# Tuning a nanobody against a bacterial YdhG-like protein

The target is a bacterial protein containing a YdhG-like domain, and the sequence used here may be just one domain of it. The binding site spans two helices and their neighboring loops.

Target sequence: MAKNKTIPTKNSVADFLAGVADPGRRADCIRLAEIMTKETGYEPEMWGTAIVGFGSYDYKYESGHEGSAPLVAFSPRSNAISLYTSIESEEREQLREQLGKHKSGKGCIYISKLSDVNQPVLEKLIKASVKHLRKKYPAPGK

Starting nanobody (VHH): QVQLVESGGGLVQAEGSLRLSCLVSGDVPDVLFLGWYRQAPGKQREFVARIFISGATQYADSVRGRFTISKDNSKKTLYLQMGSLQPEDTAVYYCRLGLGGDYWGQGTQVTVSS

Computed backbone of the complex, before any changes:
């Protein structure tokens, strides 16, 4: 939990990324944060203990369970970086196929390193994911 | 503790220019970017420009081509050169350090008269 209204206003993302042991993955995560900030306009925020997220949307499941999720996000893993841009649409599937070296999993894309990725395609994929989520979950104007 | 002190605001006629400065002092954390935001009366604070630690820049569409962000690391100062100012640019301008969190200056007023 934690949300985090009472934590210091600095460097919780910075502390998390500094803790990524592999220097190459750490540098890639910093670069991803820049790319996602630039393409979404949202500053990075920690979601839970391991996800760096950008923006948010609110959802409600048929069970009545409610929550929030970032519009796009990434998470450094021991041997990969997870990209959370997996809301499905025809446009996103076409972009994903052009992304470069990656693996697809349950709701996310795994990359080994950012240099394996076509950055212009990644940028378009990020924008498309935000557009899709904003259409499906319109912002309340906050 | 980090401190952000803006200066350079004032009253200027339309089509005029101003240069804002933001002195960054104290124990500056690792940051993703330094930036400028503004808030006009009755409106929400909005993004104006940012410069990433990589050197890349980003501008709001409303100021692109008229404003230039830059920094001088030796002077620990962030700049915003504002040209072709219009009355719609009237606002309090705030300096910000970004990696999430609440690093804002106190603001400097820019007023553009017609």
């Amino acid at each position: 939990m934690a949300k985090n209204k009472t934590i210091p206003t600095k460097n919780s993302v910075a502390d998390f990324l500094a803790g990524v042991a592999d220097p190459g993955r750490r540098a890639d995560c910093i670069r991803l944060a820049e790319i996602m900030t630039k393409e979404t306009g949202y500053e990075p925020e920690m979601w839970g203990t391991a996800i760096v997220g950008f923006g948010s949307y609110d959802y409600k499941y048929e069970s009545g369970h409610e929550g929030s999720a970032p519009l796009v996000a990434f998470s450094p893993r021991s041997n990969a970086i997870s990209l959370y841009t997996s809301i499905e649409s025809e446009e996103r599937e076409q972009l994903r196929e052009q992304l470069g070296k990656h693996k697809s999993g349950k709701g996310c894309i795994y990359i080994s390193k950012l240099s394996d990725v076509n950055q212009p395609v990644l940028e378009k994929l990020i924008k498309a994911s935000v557009k899709h989520l904003r259409k499906k979950y319109p912002a309340p104007g906050k | 503790q980090v401190q952000l002190v803006e200066s350079g605001g004032g009253l200027v006629q339309a089509e005029g220019s101003l240069r804002l400065s933001c002195l960054v002092s104290g124990d500056v954390p690792d940051v993703l970017f330094l930036g400028w935001y503004r808030q006009a009366p009755g409106k929400q604070r909005e993004f104006v420009a940012r410069i990433f630690i990589s050197g890349a820049t980003q501008y709001a569409d409303s100021v692109r081509g008229r404003f230039t962000i830059s920094k001088d690391n030796s002077k620990k100062t962030l700049y915003l050169q504002m040209g072709s100012l219009q009355p719609e640019d009237t606002a309090v301008y705030y300096c910000r350090l970004g990696l999430g969190g609440d690093y804002w200056g106190q603001g400097t007023q820019v007023t553009v008269s017609s």

Numbering runs sequentially along each chain, with no antibody scheme applied. On the target, one helix carries V13, A14, D15 and L17, the other carries I30, R31, A33, E34, T37 and K38, and the loops supply S12, G41, E43 and P44.

All structures and binding changes here are computed predictions rather than observations. Each variant is made from, and compared with, the best design so far, called the template. Mutations are always in the nanobody.

## CDR3 and the rim of the interface

G100P puts proline in place of a CDR3 glycine that has no lasting contact with the target. The variant scores far below the template and yields no reliable model of the complex. Proline restricts the backbone and may distort the loop beside nanobody L99, which rests on target V13 and A14.

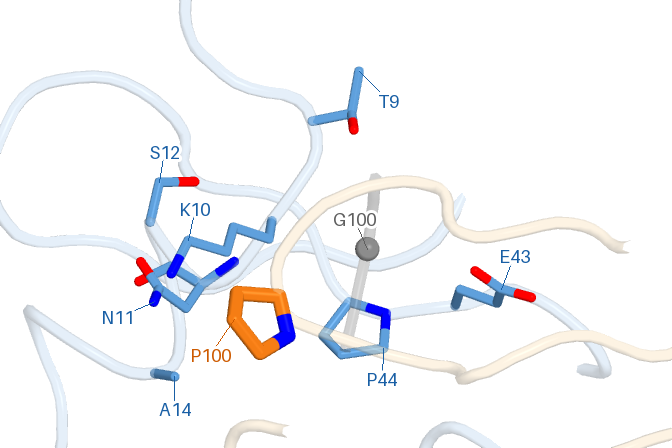
G100P near target S12, A14 and E43, with the old side chain in gray, the new one in orange and target residues in blue. Dashes in these pictures mark polar contacts in a single prediction; the discussion ignores those that don't recur across predictions.

The next variant combines D30P, S54K and Y103I. D30 in CDR1 grazes target A14, S54 in CDR2 hydrogen-bonds to target E34, and Y103 in CDR3 makes no regular contact. Together they score far below the template, with no dependable binding mode. Lysine beside a glutamate looks attractive, but no salt bridge can be confirmed, and any of the mutations could be responsible.

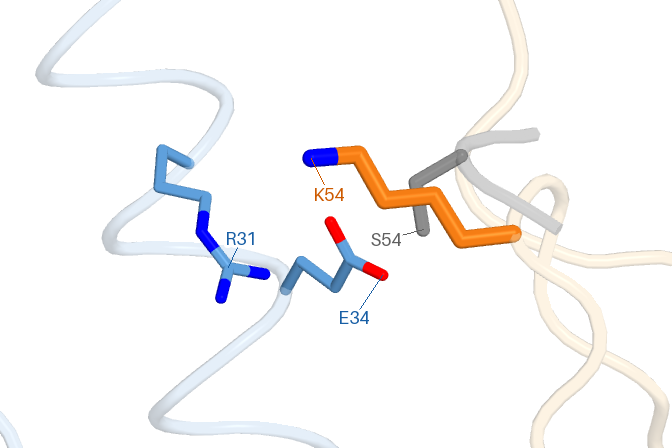
S54K beside target R31 and E34.

## Around target K38 and E43

Q58W replaces a CDR2 glutamine that lies against target K38 and hydrogen-bonds to its backbone. This scores far below the template, and the nanobody's placement becomes uncertain. A large, rigid indole probably cannot reproduce the amide's hydrogen bond in the space available.

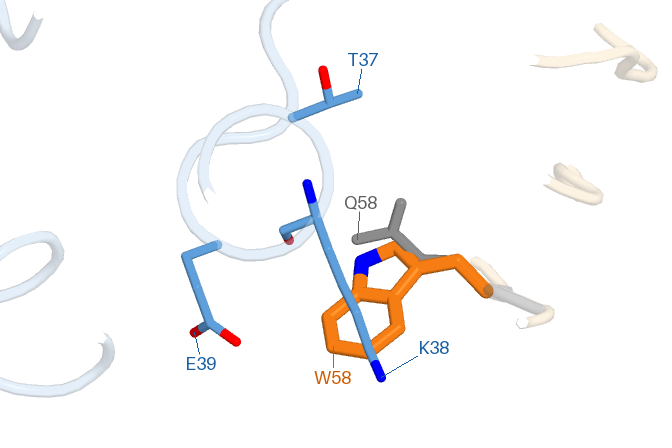
Q58W near target T37, K38 and E39.

F33Y and R96Y alter two partners of target E43: F33 in CDR1 packs against it, and R96 in CDR3 forms a salt bridge with it. The pair scores far below the template, leaving no trustworthy complex. Losing the positive charge may matter, as may the hydroxyl added at position 33, but their effects cannot be separated.

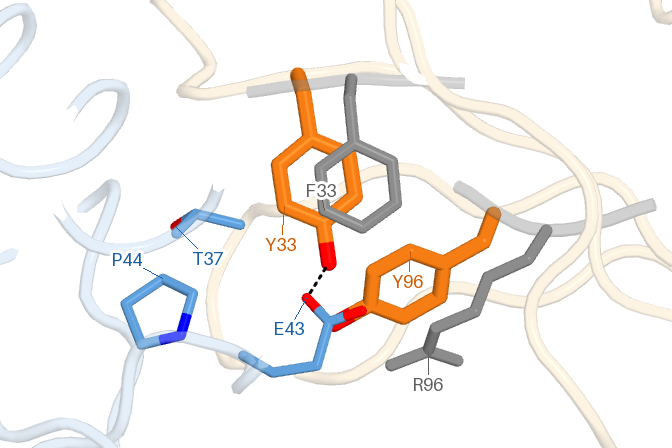
F33Y and R96Y with target T37, E43 and P44.

Q58R swaps the glutamine that holds the backbone of target K38 for another hydrogen-bond donor. It scores far below the template, without a settled binding mode. Arginine brings positive charge next to a lysine, though the similar result with tryptophan suggests that size and geometry also count.

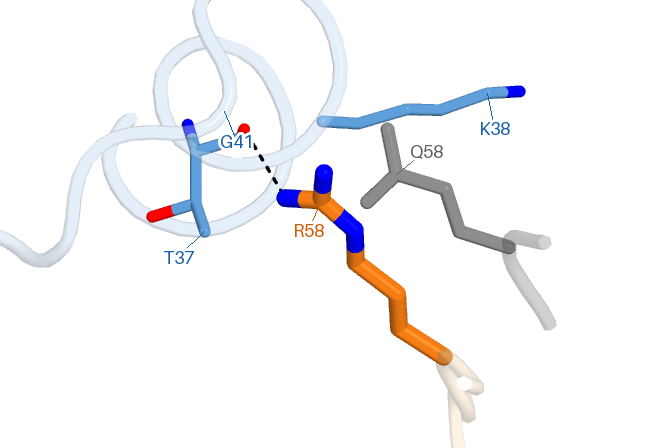
Q58R near target T37, K38 and G41.

## CDR1 and CDR2 along the helix

L32A trims a CDR1 leucine that sits against target A33, E34 and P44. The variant scores far above the template and takes its place. The alanine has no lasting contact, but the nanobody shifts: its P29 meets target A14 and its V31 meets target A14 and I30, while its F33 leaves target E43. The leucine may have been holding the nanobody away from a better fit, so a residue that touches the target is not necessarily helping.

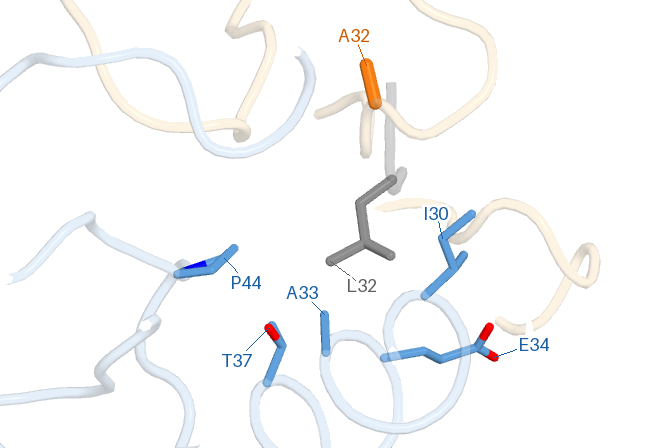
L32A with target I30, A33, E34, T37 and P44.

P29S, D30N and I53S come next. In CDR1, P29 rests on target A14 and D30 has no regular partner, while I53 in CDR2 brushes target I30 and E34. The combination scores above the template and is carried forward.

S53 now hydrogen-bonds to target E34 through both backbone and side chain, N30 grazes target I30, and S29 sits clear. As the nanobody shifts, its V31 trades packing for a backbone hydrogen bond to target R31, its A32 meets target E34, and its F33 moves from target A33 to E43. A small hydroxyl plausibly suits a glutamate better than isoleucine does, although serine's contribution is not isolated.

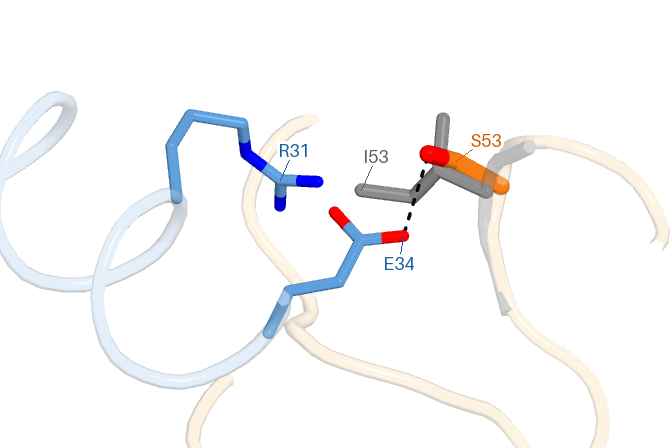
I53S beside target R31 and E34.

R50L replaces a CDR2 arginine that, in this template, packs against target T37 and E43 and forms a salt bridge with the latter. The result scores far below the template and cannot be placed reliably. Leucine likely lacks both the reach and the polar tip needed beside the glutamate.

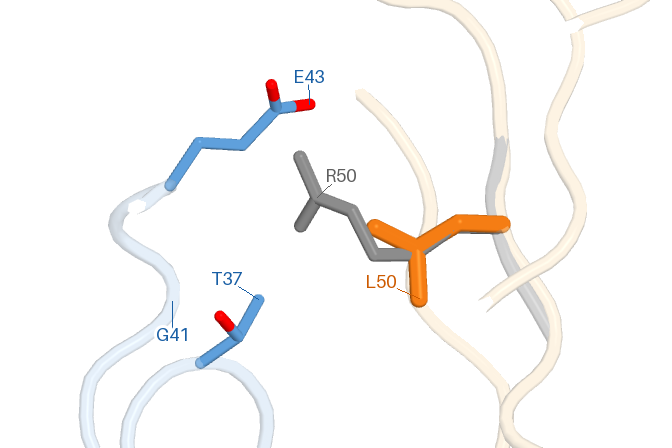
R50L near target T37, G41 and E43.

## CDR3 and the residues facing target T37

G98P and G100L replace two CDR3 glycines, neither in regular contact with the target. This variant scores above the template and succeeds it. P98 only skims target A14, and L100 skims target I30. With the accompanying shift, nanobody L99 gains target A33, and nanobody F33 moves its packing from target E43 to E34. Nanobody V31 and A32 lose their contacts with target R31 and E34, respectively. The pair may stiffen the loop in a useful shape, and it shows that position 100 need not be glycine.

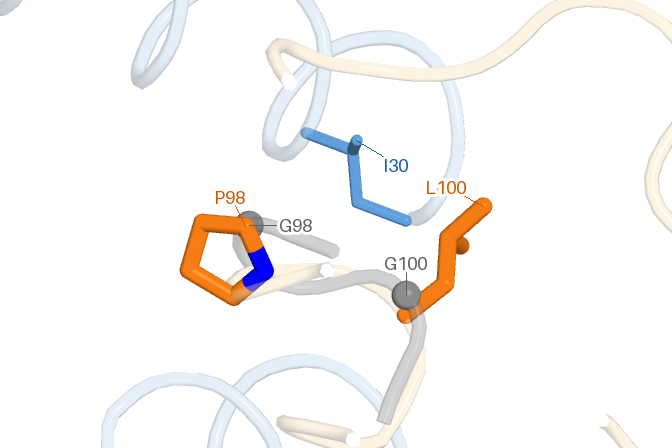
G98P and G100L with target I30.

F33S and F52H change two phenylalanines. F33 packs on target E34 and T37 and makes a backbone hydrogen bond to E34, while F52 in CDR2 covers target E34, T37 and K38. The double mutant scores far below the template. S33 keeps only the backbone bond, H52 loses target E34, and nanobody R50 no longer packs on target E43. Even polar helix residues have carbon-rich stems, which the phenyl rings probably cover better than these smaller, polar replacements.

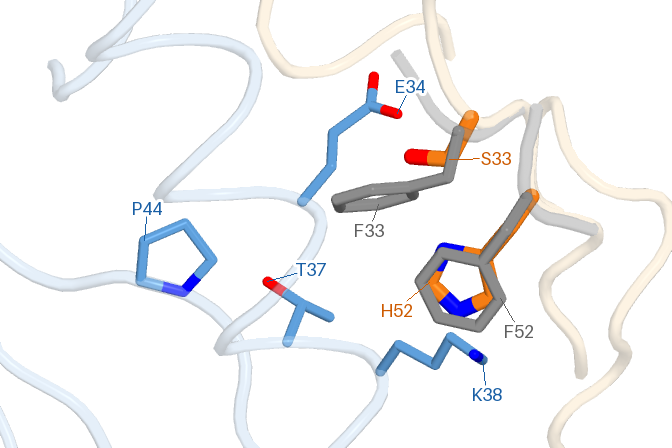
F33S and F52H with target E34, T37, K38 and P44.

G101I adds a branched side chain where a CDR3 glycine lightly touches target A14. It scores above the template and is kept. The isoleucine's contact is just as slight, but the nanobody shifts so that its L99 reaches target L17 and P44 and its F33 regains target E43. The benefit seems indirect, perhaps from better seating of L99, and it comes even though nanobody R96 loses its salt bridge to target E43.

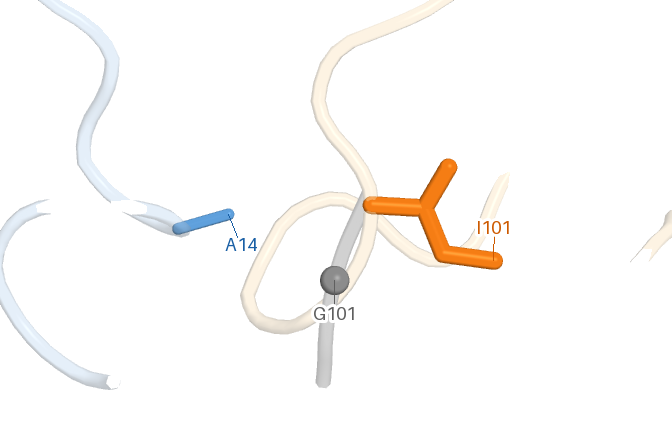
G101I beside target A14.

V31I, R50W and P98R span all three CDRs. V31 grazes target I30, R50 packs on target T37 and E43 and bridges to E43, and P98 brushes target A14 and E43. The variant scores far below the template.

W50 spreads over target T37, G41, Y42 and E43 without the salt bridge, and position 31 loses contact. Nanobody R98 and R96 both pair with target E43, and nanobody L100 reaches target L17 and A18, but nanobody F33 loses its backbone bond and its packing on both glutamates. New salt bridges apparently cannot make up for disturbing positions 33 and 50.

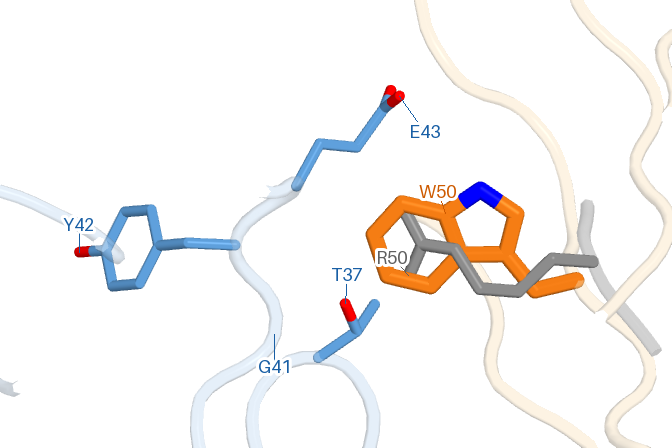
R50W with target T37, G41, Y42 and E43.

## CDR2 and its neighbors

F52R, Q58I and L100F are applied together. F52 covers target E34, T37 and K38, Q58 bonds to the backbone of target K38, and L100 skims target A14 and I30. They score far below the template, with no credible binding mode. Isoleucine cannot make glutamine's side-chain hydrogen bond, but this variant alone cannot assign blame.

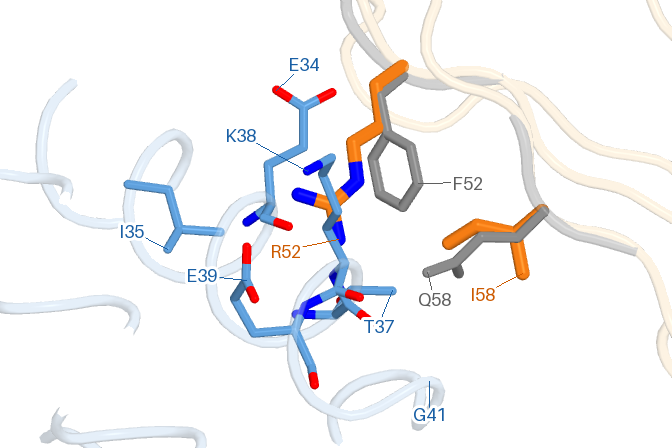
F52R and Q58I near target E34, T37, K38 and G41.

F52R by itself replaces the ring lying across target E34, T37 and K38. It scores far below the template, again with uncertain placement, so this mutation could account for the preceding result. Although arginine might pair with target E34, it gives up a flat nonpolar face and brings like charge near target K38.

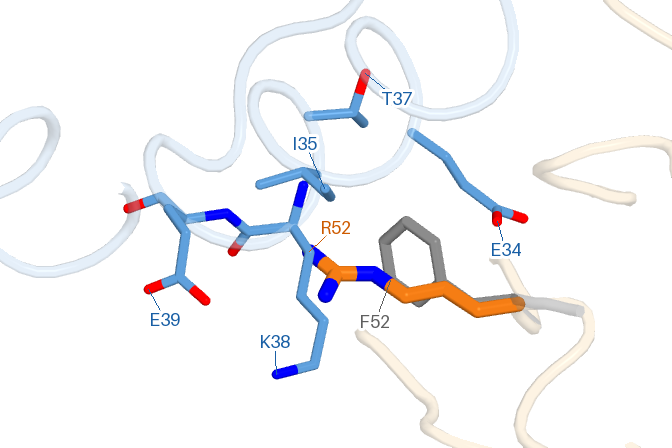
F52R near target E34, T37 and K38.

F33R, R50K and F52Q change three residues that all touch target T37. F33 also contacts target E34 and E43, R50 bridges to target E43, and F52 contacts target E34 and K38. This set scores far below the template and gives no reliable complex. Flexible polar chains probably replace the rings poorly, though the lysine may also contribute.

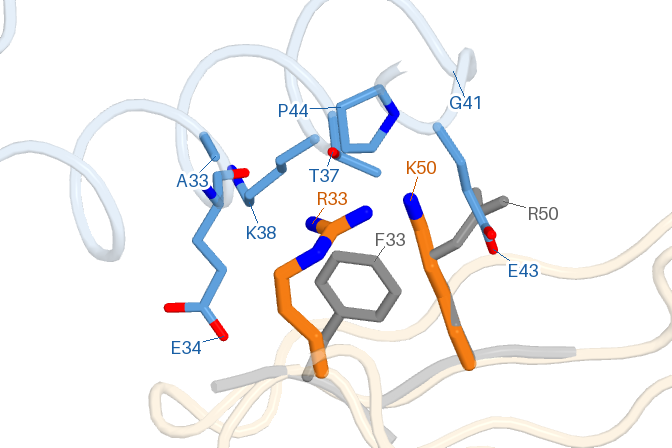
F33R and R50K with target E34, T37, K38 and E43.

R50K alone keeps the positive charge at the position that packs on target T37 and pairs with target E43. It scores far below the template, and no dependable binding mode emerges. Charge is apparently not enough: arginine's longer reach and flat guanidinium group may be what let it pack and pair at once.

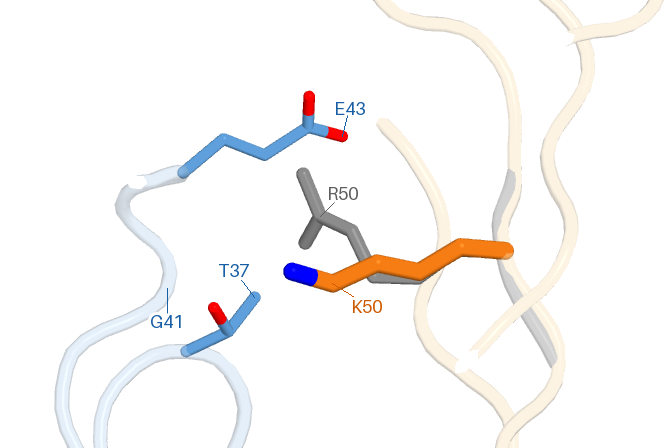
R50K near target T37, G41 and E43.

F33I and F52L, at the rings covering target E34 and T37, are joined by D102N. D102 in CDR3 touches and hydrogen-bonds to target S12, close to the like charge of target D15. The variant scores far below the template.

N102 now touches and hydrogen-bonds to target D15, and nanobody A32 meets target E34. However, I33 loses the backbone bond and target E43, L52 loses target T37, nanobody R50 lets go of target E43, and nanobody A56 leaves target K38. Hydrophobicity alone seems not to replace the rings, and any benefit from removing the charge repulsion is hidden.

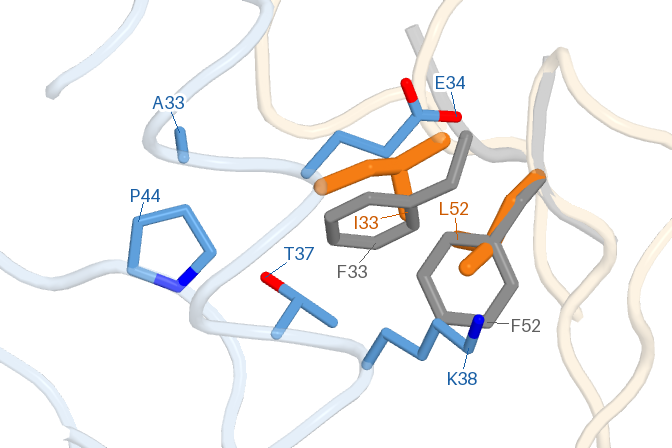
F33I and F52L with target A33, E34, T37, K38 and P44.

## What the predictions favor

The best design carries P29S, D30N, L32A, I53S, G98P, G100L and G101I. It scores far above the starting nanobody, and its interface is modelled with confidence.

Final sequence: QVQLVESGGGLVQAEGSLRLSCLVSGDVSNVAFLGWYRQAPGKQREFVARIFSSGATQYADSVRGRFTISKDNSKKTLYLQMGSLQPEDTAVYYCRLPLLIDYWGQGTQVTVSS

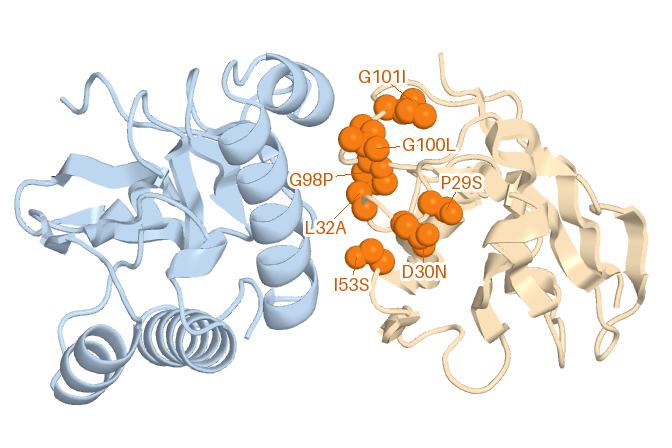
The final complex, with the target in pale blue, the nanobody in pale orange and side chains that differ from the start as orange spheres.

The predictions favor phenylalanine at nanobody positions 33 and 52, covering the target helix around E34 and T37, although position 33 was never changed alone. They favor arginine at 50 for target E43, which nanobody Y37 also hydrogen-bonds, and glutamine at 58 for the backbone of target K38. A small residue suits position 32, and serine at 53 supplies hydrogen bonds to target E34. In CDR3, leucine at 99 fits against target L17, I30, A33, E34 and P44, apparently helped by replacing the neighboring glycines.

For predicted binding, avoid leucine or even lysine at 50, arginine at 52, tryptophan or arginine at 58, and proline at 100. The modelled interface gains from room at position 32 and a reshaped CDR3, with its central rings and arginine left in place.